Side-chain chemistry of a minibinder for a lumazine-binding protein

A binder that covers a mixed surface must bury its nonpolar groups while compensating the polar ones for the water they lose. The site on this lumazine-binding protein from Rhodanobacteraceae posed that problem, with aromatic and aliphatic side chains lying among lysines, histidines and aspartates.

Target sequence: MLKRTIATACLLLAAPAAFAADEDKAVLAPFQAFLAGMAKYDQAAMRATVQPEGSVALLRKDKVVRNTLAGFIEHIKPGKDAIEERIYEPLVRIDDNLAIIWARYDFRLNGKVVHCGTDLVHLVKMDGKWVIAGIADNSRDDCPAG

Starting design, a helical minibinder of 85 residues: MKATPEQKELLEEFMDEILDNYDEIYKSFDPEIAQFALIQYMTGNEKVNLEYFEKASPELQERLLKQAKKVREMKKEREGENGEE

Backbone model:
Amino acid sequence: MLKRTIATACLLLAAPAAFAADEDKAVLAPFQAFLAGMAKYDQAAMRATVQPEGSVALLRKDKVVRNTLAGFIEHIKPGKDAIEERIYEPLVRIDDNLAIIWARYDFRLNGKVVHCGTDLVHLVKMDGKWVIAGIADNSRDDCPAG
Amino acid sequence: MKATPEQKELLEEFMDEILDNYDEIYKSFDPEIAQFALIQYMTGNEKVNLEYFEKASPELQERLLKQAKKVREMKKEREGENGEE
Repeated sequence: MLKRTIATACLLLAAPAAFAADEDKAVLAPFQAFLAGMAKYDQAAMRATVQPEGSVALLRKDKVVRNTLAGFIEHIKPGKDAIEERIYEPLVRIDDNLAIIWARYDFRLNGKVVHCGTDLVHLVKMDGKWVIAGIADNSRDDCPAG
Repeated sequence: MKATPEQKELLEEFMDEILDNYDEIYKSFDPEIAQFALIQYMTGNEKVNLEYFEKASPELQERLLKQAKKVREMKKEREGENGEE
């Protein structure tokens, strides 16, 4: 009996759902690696996830801070402070070789949340791999402490 | 040590230049000044960076203020050569 799709969780539709979940995971992986690299001040790990000429647009105060992804990564020089960006409830949309990630984030400095917002990431699939082509975010000070 | 009003104004100018002109100014940064700049670049939050400054050692505070004055001078030279703002 194969026709019950609403409740999910049945073996009967595993293949399409497994394929969709696998591809969402594949899209998320480079962004997760980018953020993990940033937390380690590992510029090489970050560079491996992006198109270097890709775009960065960060909304800060009354400004839009623009750079390339290569330029942004250049700013992540080794430092002593613990930095970490965490994302929550990521939404992934995929059409063939184009994807976006929409995720709430908070940014932590030495364990303390110091700002938060939403990440908007767009990715392209090149040679079978998802690569970050652009990152945008906004920033708020009034953040849940967790 | 808390920033005086004059020091706060100088640091706020520095924080704005970090957002506007990082690529032109970063080469003179020592590692601790670079960390201050990174926090501003990542957050855009002057309150966070002022707290960072106020918790820094007196020696780092002096270096941050010295760097901020240097960046202020660089901005004046850039604007003077390009005419009026």

All structures and outcomes described here were computed, and remain plausible predictions untested by experiment. In each round, mutations were made in the best design so far and the variant was compared with it.

1. D20Q changed a helix 1 aspartate that formed a salt bridge with target Lys63, and G44Q changed a loop glycine that grazed target Arg60 and Lys61. The pair was predicted to weaken binding and was dropped. Gln44 rested against target Arg60, but Gln20 hardly reached Lys63, and the salt bridge from binder Asp16 to target Lys61 disappeared. Lost charge pairing may have been responsible, although a side chain at position 44 could also have disturbed the loop.

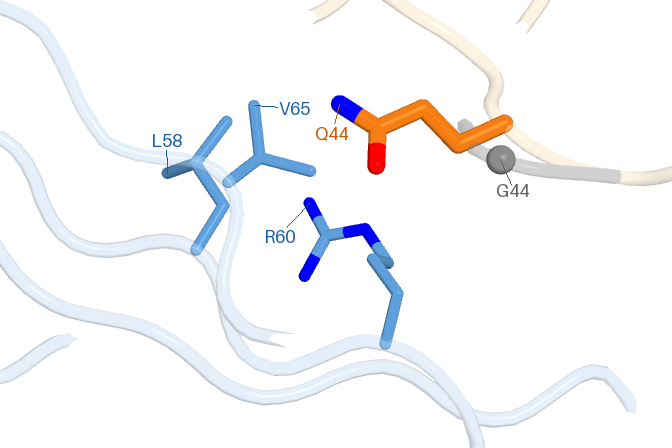
G44Q beside target Leu58, Arg60 and Val65, with the old residue in gray, the new one in orange and target residues in blue. Here and below, any dashes link polar atoms that lie close in one sampled model; only those that persist from model to model count as bonds in the text.

2. Q35I, V48L and N49S were made together. In helix 2, Gln35 had hydrogen-bonded to target Tyr41 and Asp81; in helix 3, Val48 had touched target Val114, while Asn49 had no regular partner. Computed binding went down sharply, and the set was discarded. The variant could not be placed reliably on the target. Isoleucine cannot make glutamine's side-chain hydrogen bonds, a possible cause that this round did not isolate.

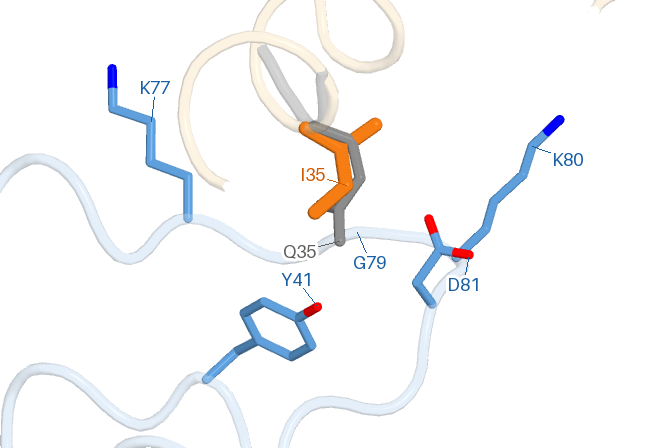
Q35I with target Tyr41, Gly79 and Asp81.

3. Q35Y replaced the same glutamine, and Y41H replaced the binder's own Tyr41, which lay against target Val65, Phe72 and His75 and hydrogen-bonded to Asn67. The combination was predicted to be very damaging and was not kept. No dependable bound structure emerged. Tyrosine may have been too bulky at position 35, or histidine too small and polar at 41.

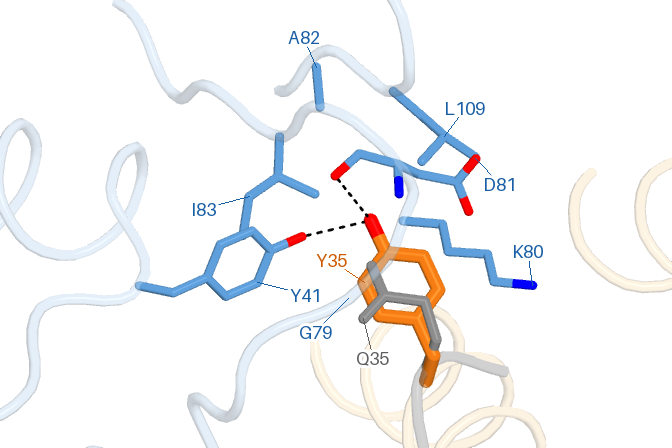
Q35Y among target Tyr41, Asp81, Ile83 and Leu109.

4. I39L, Y41F and M42G all fell in helix 2. Ile39 had contacted target Leu109, binder Tyr41 had bonded to target Asn67, and Met42 had nestled among target Met38, Phe72 and Phe107. These mutations were expected to reduce affinity greatly and were abandoned. The binder's position became uncertain. Glycine would both vacate a hydrophobic pocket and loosen the helix, making M42G a reasonable suspect, though the other two may have contributed.

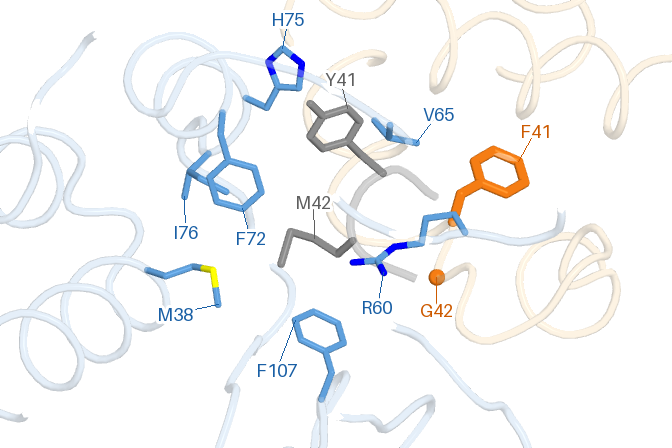
M42G and Y41F, overlaid on the earlier design's pose, with target Met38, Val65, Phe72 and Phe107.

5. L38Y enlarged a helix 2 leucine that lightly touched target Tyr41, His75, Ile76 and Ile83. T43N replaced a threonine that sat against target Phe107 and His115, with a backbone hydrogen bond to Ser139. Together they were predicted to be severely harmful, and neither was retained. Tyr38 met target Phe72 and Ile76, but Asn43 made only glancing contacts, and binder Gln35 and Tyr41 lost their bonds to target Asp81 and Asn67, respectively. The added ring may have pushed helix 2 out of place.

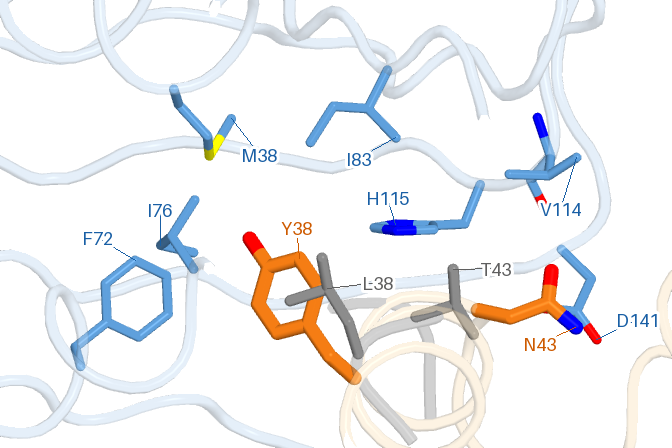
T43N and L38Y with target Phe72, Ile76, Val114 and His115.

6. Y26L, Q40F and K66E replaced a helix 1 tyrosine leaning on target Lys77 and two residues without lasting target contacts. The set was predicted to be tolerated, with no clear gain, and was not carried forward. Leu26 lay against target His75, Phe40 and Glu66 remained unengaged, and binder Gln35 lost hydrogen bonds. New packing elsewhere, including binder Thr43 against target Val114, may have offset the losses.

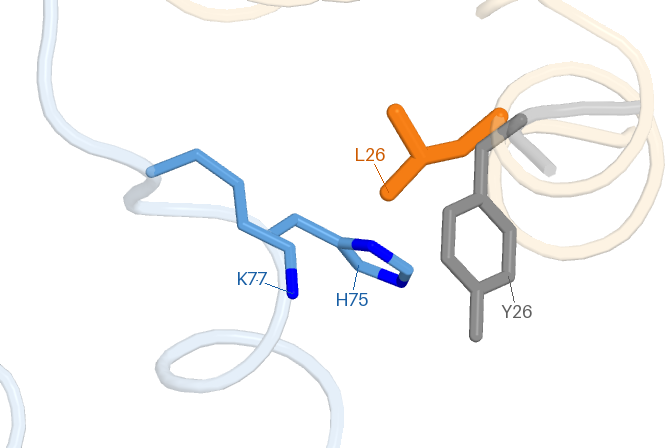
Y26L near target His75 and Lys77.

7. L38Y was next made alone, at the leucine bordering target His75 and Ile76. It was predicted to weaken binding substantially, so leucine stayed. No trustworthy arrangement of the complex was found. This mutation was thus sufficient for a large loss without T43N, probably because the space could not hold a rigid aromatic ring.

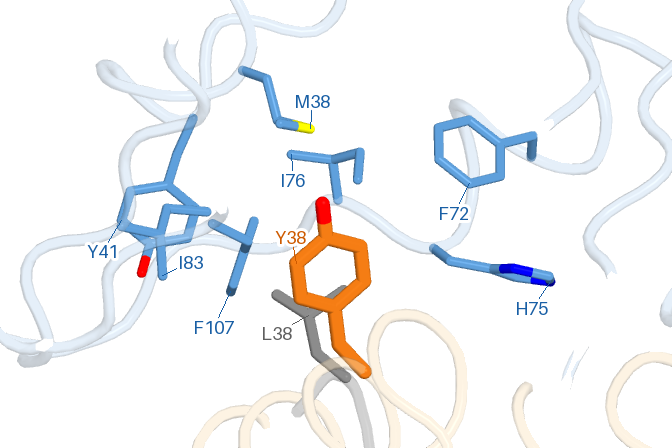
L38Y surrounded by target Tyr41, Phe72, His75, Ile76 and Ile83.

8. D20P removed the aspartate paired with target Lys63, and E51D shortened a helix 3 glutamate that just reached target Lys112. Computed binding went down, and the variant was set aside. Neither new residue kept a regular target contact, and binder Leu19 also parted from Lys63. Proline removes the charge and tends to distort helices, which could explain the result, although a share for E51D was not excluded.

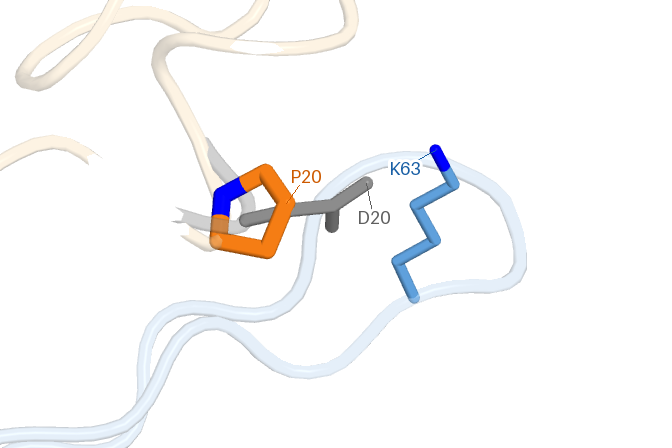
D20P opposite target Lys63.

9. Y22H altered a helix 1 tyrosine that rested on target His75. The mutation was predicted to be harmless but offered no advantage, and was not adopted. His22 preserved that contact and hydrogen-bonded to target Asn67, while binder Asp16 lost its salt bridge with target Lys61. The gains and losses may have cancelled.

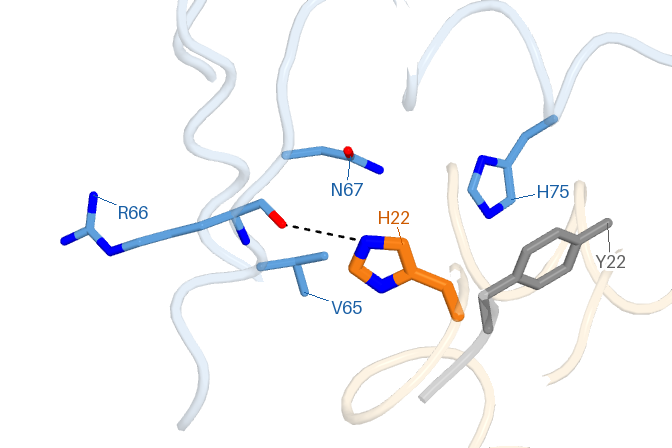
Y22H with target Val65, Asn67 and His75.

10. Y22F and Y41W exchanged two binder tyrosines, both touching target His75, for other aromatics. Computed binding was essentially unchanged, and the starting design remained the best design so far. Phe22 still met His75, and Trp41 covered target Val65, Asn67, Phe72 and His75 without the former hydrogen bond. A large ring at position 41 seemed able to serve without that bond.

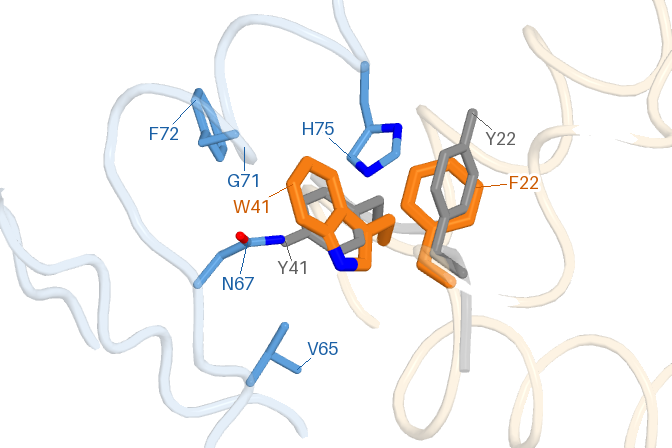
Y41W and Y22F beside target Val65, Asn67, Phe72 and His75.

11. Y26E put an acidic side chain in place of the tyrosine lying against target Lys77. It was predicted to be advantageous, and the variant became the best design so far. Glu26 formed a hydrogen bond to target His75. A carboxylate probably suited this spot because it could accept a bond from the histidine while lying near a positively charged lysine.

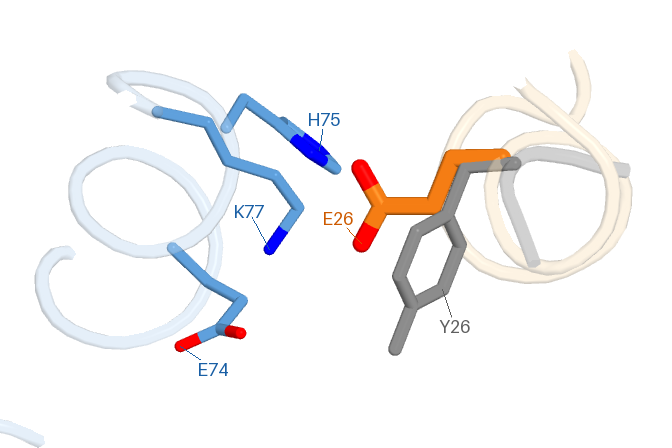
Y26E with target Glu74, His75 and Lys77.

12. Y22F and E26F changed two neighbors of target His75, the first packed against it and the second hydrogen-bonded to it. The pair was expected to reduce affinity and was rejected. Both phenylalanines touched His75, and Phe26 also reached target Lys77, but the hydrogen bond was gone. Because Y22F had been part of a tolerated pair in round 10, loss of the glutamate was the likelier cause.

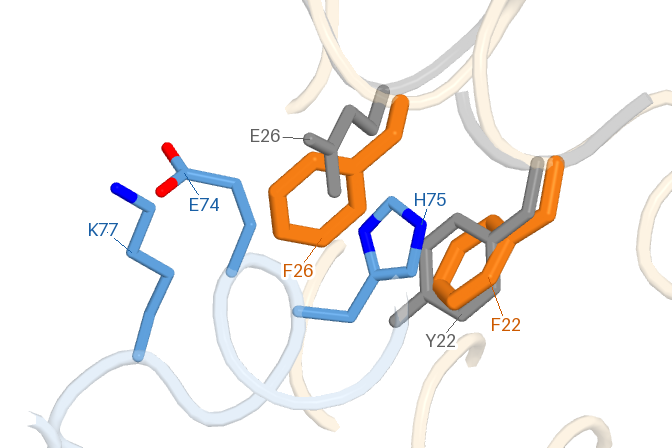
E26F and Y22F near target Glu74, His75 and Lys77.

13. Y22M, E32D and M74K replaced the tyrosine on target His75, a helix 2 glutamate salt-bridged to target Lys80, and a helix 4 methionine with no stable target contact. Computed binding went up, and all three were kept. Met22 stayed on His75, whereas Asp32 lost the salt bridge and Lys74 found no partner. Binder Glu26 now packed against target His75 and Lys77, and binder Asn45 bonded to the backbone of target Val114. Flexible methionine may have let Glu26 settle closer, but no mutation was tested separately.

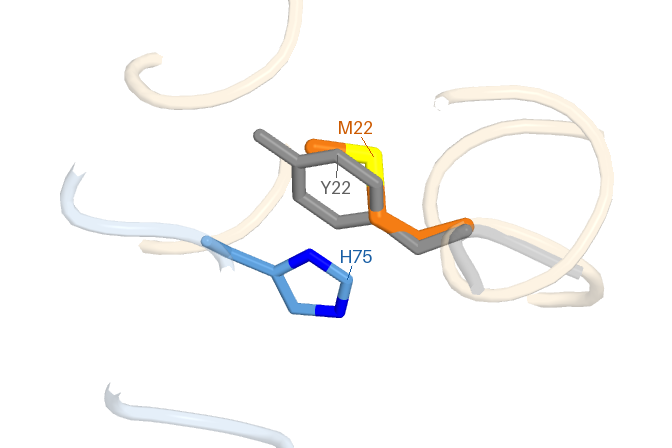
Y22M against target His75.

14. E26L alone replaced the glutamate that bonded to target His75 and lay alongside Lys77. It was predicted to be highly damaging, and glutamate was retained. The variant had no well-defined placement on the target. Leucine offers neither a hydrogen-bond acceptor nor a charge, which likely mattered more here than in round 6, where the tyrosine it replaced had supplied only packing.

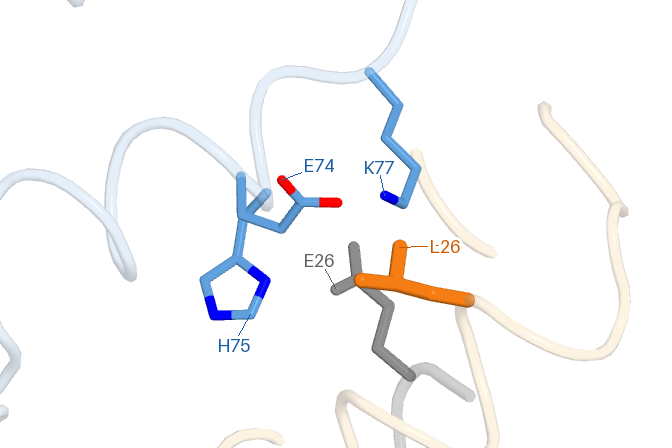
E26L, overlaid on the earlier design's pose, with target Glu74, His75 and Lys77.

15. L19M changed a helix 1 leucine touching target Lys63 and Val65, and D30S changed a loop aspartate without a consistent partner. The pair was predicted to strengthen binding and was carried forward. Met19 kept both contacts and extended to target Arg60. Binder Asp16 gained a salt bridge with target Lys63 and binder Gln35 bonded to target Asp81, although binder Met42 lost some contacts. Methionine's longer reach across the target strands may have helped, but its effect was not separated from that of D30S.

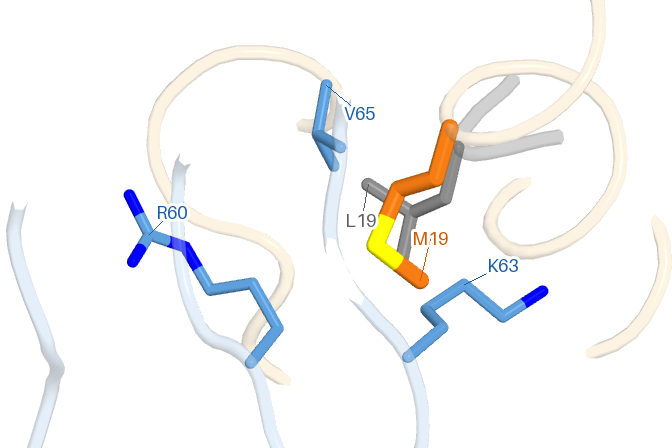
L19M with target Arg60, Lys63 and Val65.

16. D20W and E26L replaced acidic residues that, at this stage, formed salt bridges with target Lys63 and Lys77, respectively. Affinity was expected to fall steeply, and both were dropped. Trp20 lay against Lys63 and Leu26 against target His75 and Lys77, but both salt bridges and the hydrogen bond to His75 were lost. Nonpolar contact with the same partners apparently could not replace those polar interactions.

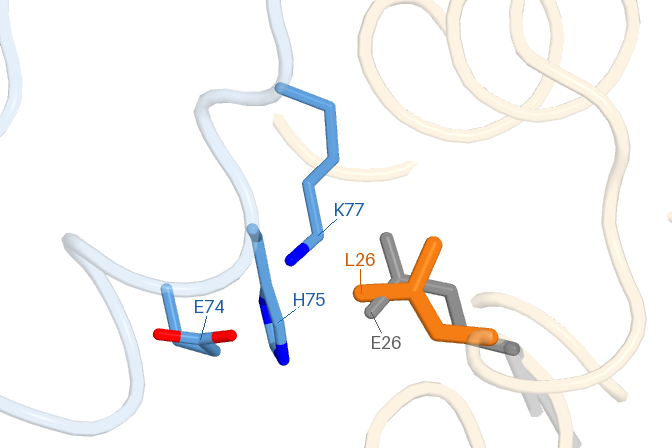
E26L beside target Glu74, His75 and Lys77.

17. L38M and V48K changed the leucine now seated on target His75 and Ile76 and the valine on target Val114. They were predicted to be strongly harmful and were not kept. Met38 additionally reached target Tyr41, Lys77 and Ile83, and Lys48 still touched Val114. Binder Glu26 lost its salt bridge, and binder Gln35 traded its bond to target Asp81 for bonds to the nearby target backbone. Crowding at 38 or a charge beside a nonpolar partner at 48 could have contributed, but the contacts did not clearly explain so large a loss.

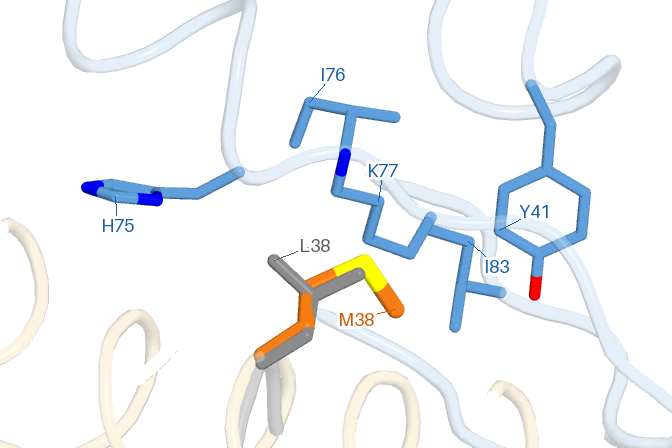
L38M among target Tyr41, His75, Ile76, Lys77 and Ile83.

The best design overall came from round 15 and carried L19M, Y22M, Y26E, D30S, E32D and M74K. It was predicted to bind far more strongly than the starting design.

Final sequence: MKATPEQKELLEEFMDEIMDNMDEIEKSFSPDIAQFALIQYMTGNEKVNLEYFEKASPELQERLLKQAKKVREKKKEREGENGEE

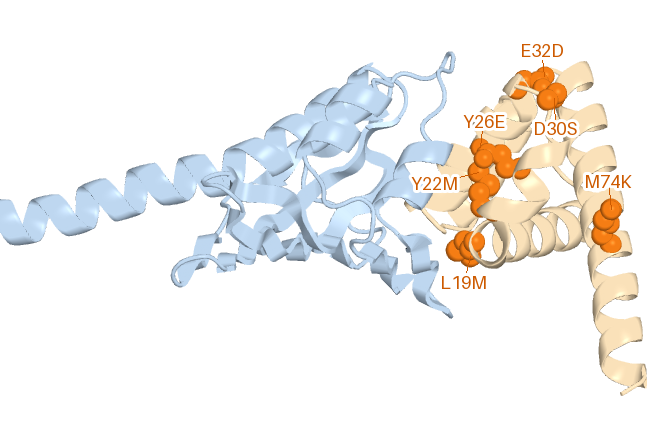
The whole final complex, with the target in pale blue, the binder in pale orange and side chains that differ from the start as orange spheres.

The predictions favored a closely fitted hydrophobic center on binder helix 2. Leu38 met target His75 and Ile76, Ile39 met target Leu109, Met42 met target Phe72 and Phe107, and Thr43 met target Phe107 and His115. Binder position 41 accommodated tyrosine or tryptophan over target Val65, Phe72 and His75. Flanking this center, binder Gln35 and Tyr52 hydrogen-bonded to target Asp81, and binder Val48 covered target Val114.

On binder helix 1, the predictions favored acidic side chains, most clearly Glu26 facing target His75 and Lys77, and less conclusively Asp20 facing target Lys63. Methionines at 19 and 22 belonged to favorable combinations, and position 22 accepted several side chains. The clearest choices to avoid were tyrosine at 38 and a nonpolar replacement for Glu26. Variants that replaced Asp20, Gln35, Met42, Thr43 or Val48 were also predicted to bind more weakly, although each carried other mutations that may have shared the blame.